A minibinder for a Mur ligase C-terminal domain-containing protein

The surface this binder covers is mostly helical, with a strand and several loops alongside, and it mixes nonpolar side chains with polar and charged ones. It belongs to a Mur ligase C-terminal domain-containing protein from a Clostridiales bacterium. Every structure and binding outcome here comes from computation, not experiment.

Target sequence: MHNNSSDLMAKNVRLLSNAAEFEALSTGSIQRMRVGIPGAFSVENALAAVGICSALGMDFPEIAEGLASAAGVCGRAEVVPVGEPYTVMIDYAHSPDSLSNILKTVRAIAQGRVIVVFGCGGDRDRTKRPVMGRIAECMADVCVVTSDNPRTEEPDSIIADIVAGMKKSNHICIENRREAIGYALDMAKPDDFVLIAGKGHEMYQEIQHVKHPFDERAVVREHLSGRKGGAV

Starting binder, 87 residues: DDRKFARYLVIEIYQFAYLIDNEKDFKKVYSILKTIYKLAKEYAKKNGKSGKNLKKVKEQLMKLYKKYKKNGKSDPDDLEEFMEELE

In silico complex, binder last:
């Protein structure tokens, strides 16, 4: 693509665990921008928003203000505020390519281990299951393999298909997704990065034609709150 | 106020660009691009922007699609024809 309209580019990129910062540069103009979604892909997506909004006549300070107010995109590399010395992220990734892409992003910014919690859907393409397992074991330090939307299939059968593609011993299978998330949170150490993949902003698990409420943000916060506050 | 819509538009476009990054279904990609363009048209109307601005928006949407396509195989001319149907 030629330079057209503005020769827009990002410079001085800083990738943080919970944000991305960069300078948007065009035609003698420069503006430091920040978006609350980490990763190099987030800079690229922010630059796309800058390009489109600038084409509409918005100036860079106005666009920067908008991007700065973009708290984590629900279910898309969403950093869950946990008040811990480690990072928890929820992402929509549920295909081999999307899982590979988010794990590359997380690895590039993680200061400690990468712990991935994921599963595959039932009544869907089964051929991706072992591929997802292989990607996870190769790109994460620890894999917690769990259920997603089992639908009409047995959850343990779906998990077995995922594990069939795994050749390493860096995984644990925990069918109950709430328990799997809790396990990942309990093992996390300072600087670790816990990635919960597959559901994004979905608020349910689909089991035998029934959608059971399941909010991963709430699961995370309830687990951590229950451990610190004690029972009343 | 009017700045609230501009802020909303920036956030929505950013979020939609993220959606396209990992999407394999071209029908969903096209739907997202159409939604972005629809929002851009609403902003342009409210703020007295011209057809030149909307032409530039289309060019930016083509750049976004081409970035997405680095991982796939699709004819850019097909997308350009589709974007013309947004009019």
């Amino acid at each position: 693509m030629h330079n057209n309209s503005s020769d827009l580019m990002a410079k001085n990129v800083r990738l943080l665990s919970n944000a991305a910062e960069f300078e948007a540069l065009s035609t003698g103009s420069i503006q430091r921008m920040r978006v609350g979604i980490p990763g190099a892909f987030s800079v690229e997506n922010a630059l796309a928003a800058v390009g489109i909004c600038s084409a509409l006549g918005m100036d860079f300070p106005e666009i920067a203000e908008g991007l700065a107010s973009a708290a984590g995109v629900c279910g898309r590399a969403e950093v869950v505020p946990v008040g811990e010395p480690y990072t928890v992220m929820i992402d929509y990734a549920h295909s081999p390519d999307s899982l590979s892409n988010i794990l590359k992003t997380v690895r590039a910014i993680a200061q400690g281990r990468v712990i991935v919690v994921f599963g595959c859907g039932g009544d869907r393409d089964r051929t991706k299951r072992p591929v997802m397992g292989r990607i996870a074991e190769c790109m994460a330090d620890v894999c917690v393999v769990t259920s997603d939307n089992p639908r009409t299939e047995e959850p343990d059968s779906i998990i077995a298909d995922i594990v069939a593609g795994m050749k390493k011993s860096n995984h644990i299978c925990i069918e109950n997704r709430r328990e799997a998330i809790g396990y990942a949170l309990d093992m996390a150490k300072p600087d670790d990065f816990v990635l919960i993949a597959g559901k994004g902003h979905e608020m349910y698990q689909e089991i035998q034609h029934v959608k059971h409420p399941f909010d991963e943000r709430a699961v995370v916060r309830e687990h951590l709150s229950g451990r610190k506050g004690g029972a009343v | 106020d009017d700045r609230k819509f501009a802020r909303y538009l920036v956030i929505e476009i950013y979020q939609f660009a993220y959606l396209i990054d990992n999407e394999k279904d071209f029908k969903k990609v096209y739907s997202i691009l159409k939604t972005i363009y629809k929002l851009a048209k609403e902003y342009a109307k409210k703020n007295g922007k011209s057809g030149k601005n909307l032409k530039k928006v289309k060019e930016q949407l083509m750049k976004l699609y081409k970035k997405y396509k680095k991982n796939g195989k699709s004819d850019p001319d097909d997308l350009e024809e589709f974007m013309e149907e947004l009019e």

Each trial makes swaps in the template, the best design so far, and is compared with it. The starting binder is the first template.

Q: In trial 1, which direction does predicted binding move with K56T and Q60T?

A: Sharply downward. Both swaps lie in the binder's third helix. T56 still rests on target A55, but T60 keeps only target I52, where glutamine also reached G51. Binder I36 loses target I52 too. Threonine is short, branched near the backbone and a poor helix former, so two together may cost both reach and helix stability.

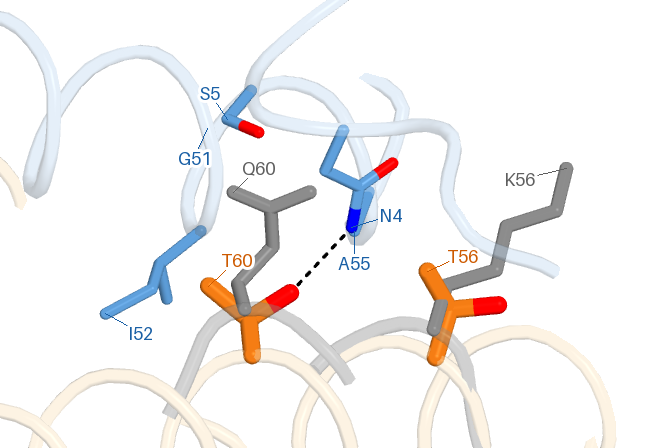
Q60T and K56T near target G51, I52 and A55, with old side chains gray, new ones orange and target residues blue. These views use one predicted model apiece and draw its polar contacts as dashes; the discussion ignores those that don't recur across predictions.

Q: What is the predicted verdict on trial 2, I11Y with A40L?

A: Detrimental. In the binder's first helix, I11 lies against target S69 and A70, whereas tyrosine leaves them for V73. In the second helix, L40 keeps target L56 and adds I52, while binder I36 loses I52. Binder L64 gains target A48. The larger side chains may disrupt a close fit, though neither can be blamed alone.

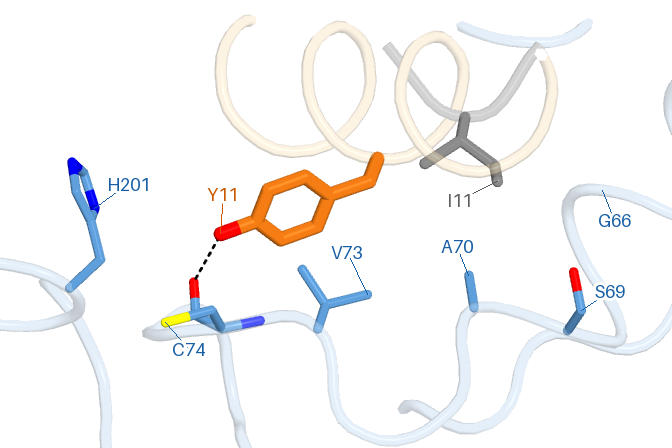
I11Y beside target S69, A70 and V73.

Q: Should the trial 3 variant, with E23I, L61V and K63E, bind better or worse than the template?

A: Worse; predicted binding drops. Binder loop position 23 has no lasting target contact either way, and position 61 only grazes target I52 before and after. E63 lies against target S5, where lysine brushed N4. Binder Q60 gains a hydrogen bond to target N3, and binder I36 again loses I52. These small changes leave the cause unclear.

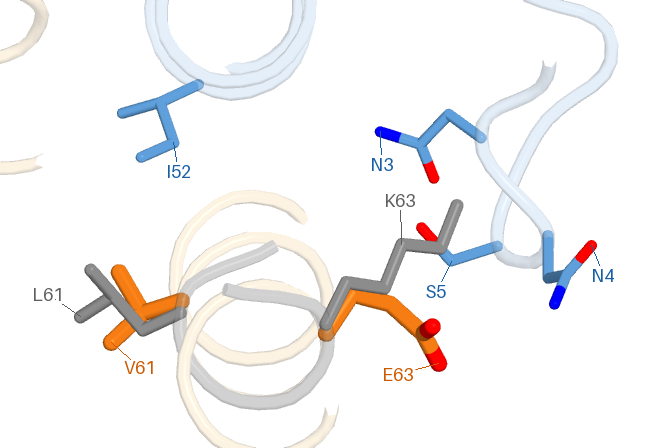
K63E and L61V near target N4, S5 and I52, with the old binder laid onto the new pose.

Q: Is trial 4, R7N with K67H, predicted to give a stronger binder, a weaker binder or no change?

A: Essentially no change. Binder R7 gives up a salt bridge with target E65, and asparagine settles against G66. Binder K67 gives up a salt bridge with target E44 and a hydrogen bond to N45, while histidine just skims E44. These polar links seem to contribute little, perhaps because water competes for them. The starting binder remains the template.

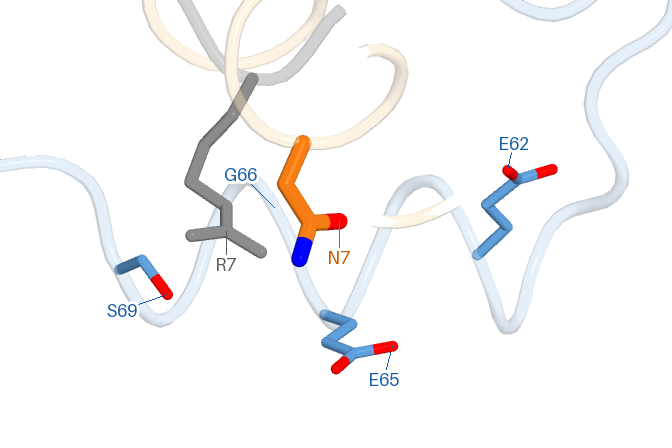
R7N near target E65 and G66.

Q: In trial 5, which way do A17V and Q60E move predicted binding?

A: Upward. Valine, in the binder's first helix, meets target N45 as alanine did, but offers more nonpolar surface. Glutamate matches glutamine in length and keeps target G51 and I52. Elsewhere, binder I13 gains target C53, binder Y14 gains target A49, and binder N53 now leans on target L56. This suggests a snugger fit overall, with the credit undivided. Both swaps enter the template.

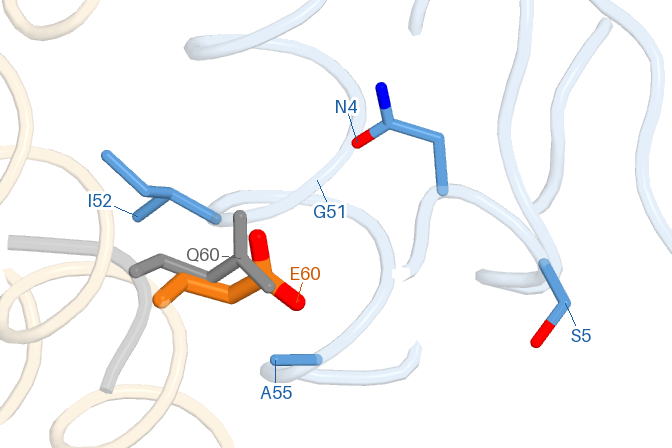
Q60E beside target G51, I52 and A55.

Q: What verdict does the prediction give trial 6, with Y18E, L19M and D21S?

A: Beneficial. All three are in the first helix. Binder Y18 lies against target F41, V73 and R76. Glutamate instead touches I37, hydrogen-bonds to N45 and forms a salt bridge with R76. Binder S21 also hydrogen-bonds to target N45, which aspartate simply touched in the template. M19 loses leucine's faint contact with target R76.

Binder R3 gains a salt bridge with target E65, and binder N22 reaches target Y92, although R7 loses some packing against E65. Better polar pairing around target N45 and R76 is a plausible cause, but no swap is tested alone. All three are carried forward.

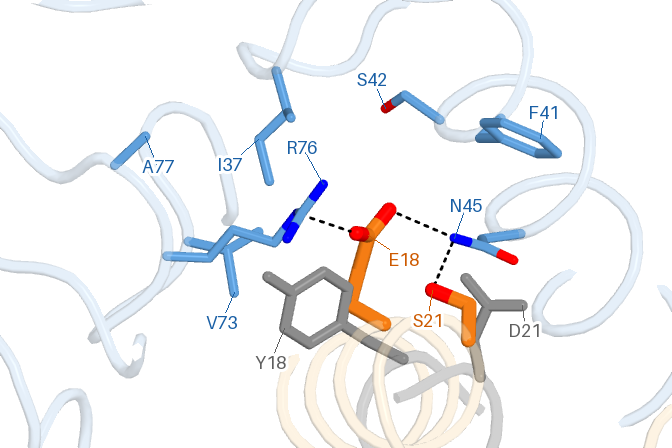
Y18E and D21S among target I37, F41, N45 and R76.

Q: Would V10E, Y14R and I36K, in trial 7, be expected to bind better or worse than the template?

A: Far worse; the modelling finds no reliable bound arrangement. In the template, binder V10 nestles among target C53, M58, I63, G66 and L67. Binder Y14 contacts target V35, I37, N45, A46, A49, L67 and A70, and hydrogen-bonds to S42. Binder I36 covers target I52. Burying charges on this largely nonpolar surface probably costs too much, since they must shed their water.

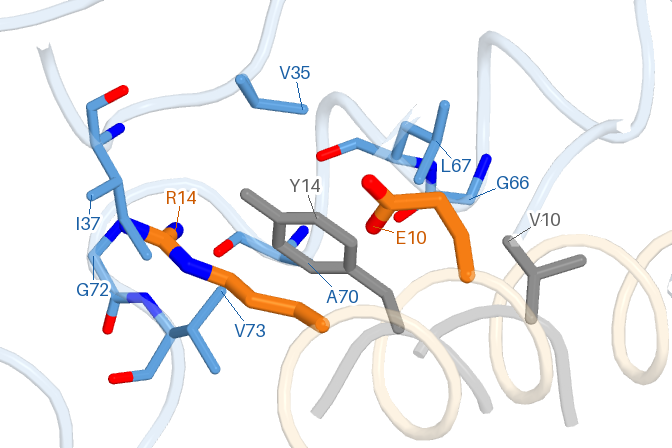
Y14R and V10E near target V35, I37, L67 and A70, with the variant laid onto the earlier design's pose.

Q: Which predicted bin fits N22K and E59K in trial 8: stronger, weaker or no change?

A: No real change. Binder N22 touches and hydrogen-bonds to target Y92, while lysine finds no lasting partner. Position 59, in the third helix, stays clear of the target either way. The binder shifts, and its K67 loses the salt bridge with target E44. Both lost links appear dispensable, and the template stays.

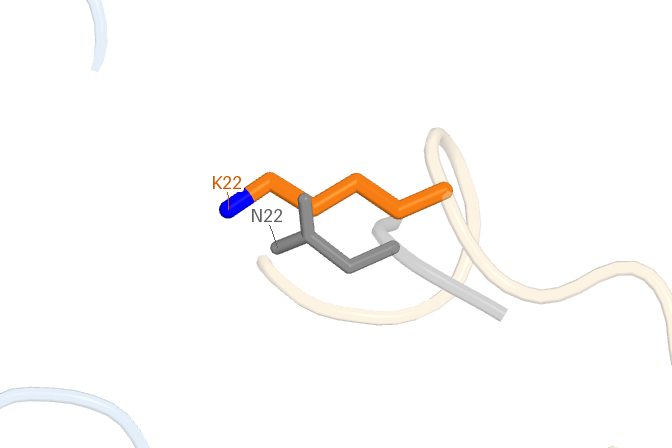
N22K, with the old binder laid onto the new pose and no target residue close enough to draw.

Q: Where does predicted binding go in trial 9, with V10T and K24E?

A: Steeply downward. Threonine resembles valine in shape but brings a hydroxyl into the nonpolar pocket. It keeps target L67 and adds A70, yet loses C53, M58, I63 and G66. In a binder loop, E24 drops lysine's salt bridge with target D97 and only brushes H94.

The binder shifts, loosening its first helix from target M58 and S69 and bringing binder D2 near the like charge of target E62. Polarity in the pocket is a likely cause, though the charge reversal may contribute.

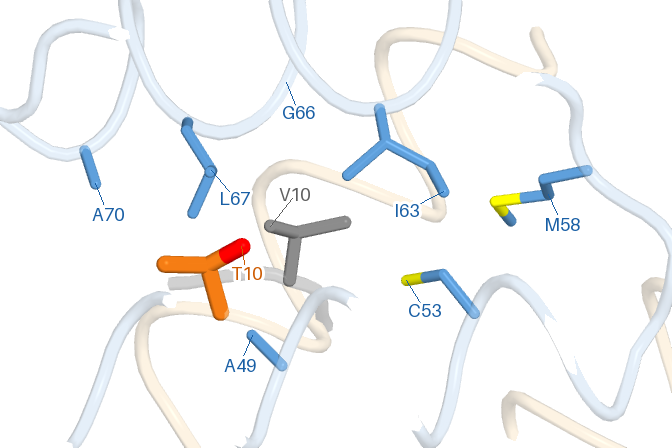
V10T among target C53, M58, I63, L67 and A70.

Q: What is the computed verdict on K24N and K63E in trial 10?

A: Neutral. Binder N24 loses the salt bridge with target D97 and gains nothing steady, while binder E63 picks up a contact with target N4. Unless the effects cancel, that bridge matters little, which points toward V10T as the main problem in trial 9. Neither swap is kept.

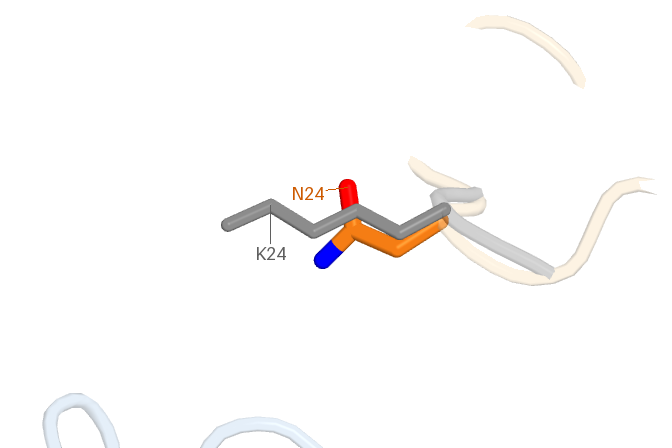
K24N, with the old binder laid onto the new pose and no target residue within drawing range.

Q: Is the trial 11 variant, M19E with K28S, predicted to bind better or worse than the template?

A: Worse. Neither position, in the binder's first and second helices respectively, holds a steady target contact before or after. Binder N22 loses target Y92, but that loss was tolerated in trial 8. The contacts do not explain this result.

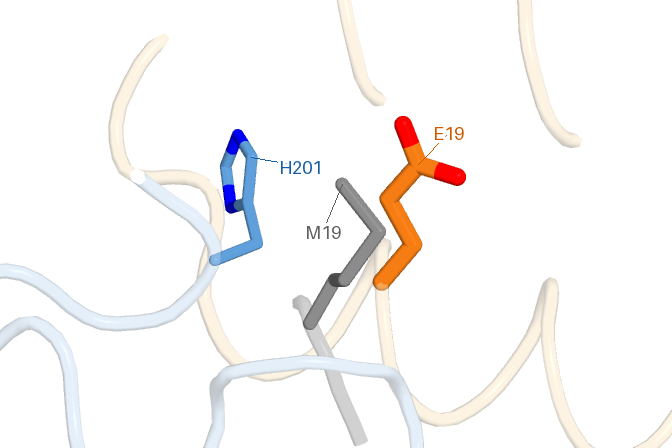
M19E, with target H201.

Q: Sort trial 12, R7N with N53L, by predicted binding: stronger, weaker or unchanged?

A: Weaker. Binder N7 keeps target G66 but loses arginine's contact with S69 and salt bridge with E65. In the third helix, L53 still touches target L56 but cannot make asparagine's hydrogen bond to the backbone of target A55. Binder N22 also loses target Y92. Since R7N was tolerated in trial 4, suspicion falls on N53L, although the template and accompanying swap differed then.

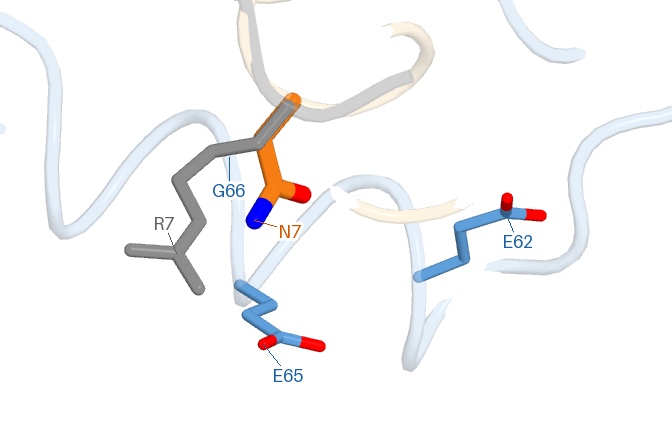
R7N near target E62, E65 and G66, with the old binder laid onto the new pose.

Q: In which direction do V17S and I36V take predicted binding in trial 13?

A: Far downward. Binder S17 keeps target N45 and even adds a hydrogen bond to it, but the shorter V36 no longer holds target I52. Binder Y14 loses target A49 and A70, and binder N22 loses target Y92, while binder K49 gains target L56. The new hydrogen bond apparently cannot make up for the lost nonpolar packing.

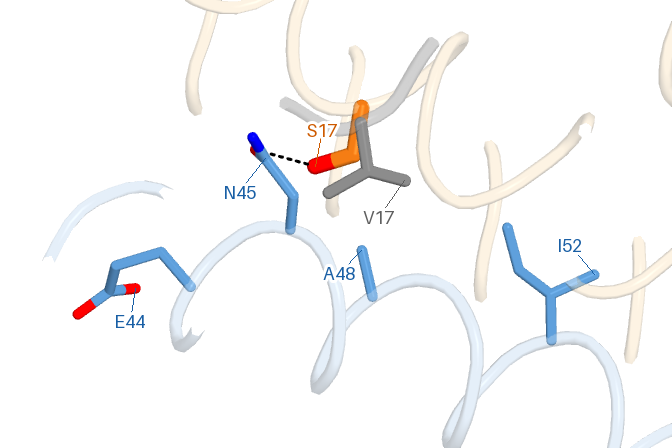
V17S near target N45, A48 and I52.

Q: What is the predicted verdict on trial 14, K24Y with I36Y?

A: Strongly detrimental. Binder Y24 trades the salt bridge with target D97 for contact with Y92, and binder Y36 fails to keep target I52. Binder R7 gains packing on target E65, while binder K67 loses its bridge to target E44. Both lost bridges seemed expendable earlier, so a poorly fitting ring at position 36 is the likelier cause.

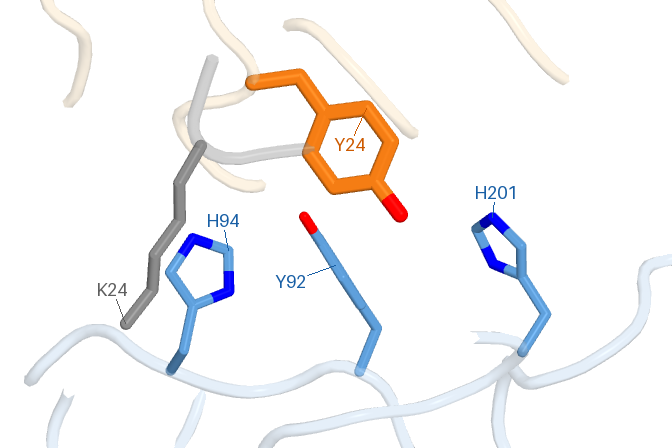
K24Y near target Y92, H94 and H201, with the old binder laid onto the new pose.

Q: With V10A, I11V and S21N, should the trial 15 variant bind better or worse than the template?

A: Worse, by prediction. Binder A10 only grazes the pocket that valine filled. V11 keeps target A70 but exchanges S69 for G66, and N21 loses serine's hydrogen bond to target N45. Binder R7 also loses target S69, and binder K67 its bridge to target E44. An underfilled pocket is a reasonable explanation, though the swaps are not separated.

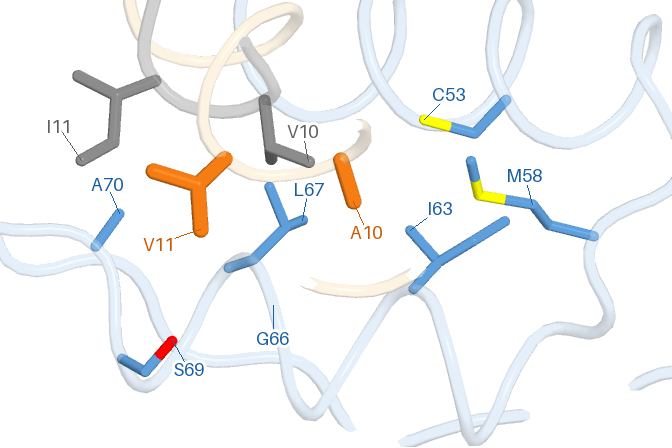
V10A and I11V against target C53, M58, G66, L67 and A70.

The best design overall comes from trial 6 and carries A17V, Y18E, L19M, D21S and Q60E. Its interface is modelled with confidence, and it is predicted to bind better than the starting binder.

Final sequence: DDRKFARYLVIEIYQFVEMISNEKDFKKVYSILKTIYKLAKEYAKKNGKSGKNLKKVKEELMKLYKKYKKNGKSDPDDLEEFMEELE

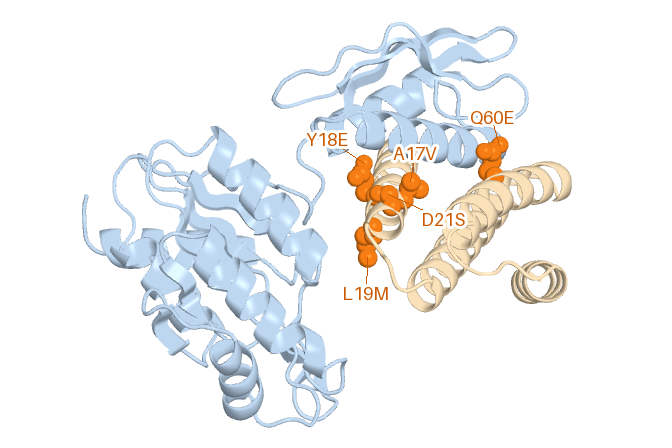
The whole final complex, with the target pale blue, the binder pale orange and side chains that differ from the start as orange spheres.

For this target, the predictions favor a closely fitted nonpolar core, with the caution that every trial combines swaps. That means valine at binder position 10 in the pocket around target M58 and L67, isoleucine at 11 against target A70, tyrosine at 14 reaching target S42, and isoleucine at 36 on target I52. Valine at 17 and a side chain of glutamate's length at 60 accompany closer packing.

Around that core, they favor glutamate at binder position 18 for target R76 and N45, serine at 21 for target N45, and probably asparagine at 53 for the backbone of target A55. The salt bridges from binder positions 24 and 67 look optional. The changes to avoid are charge or polarity in the pocket, smaller side chains at 10 or 36, bulky rings at 11 or 36, and paired threonines at 56 and 60.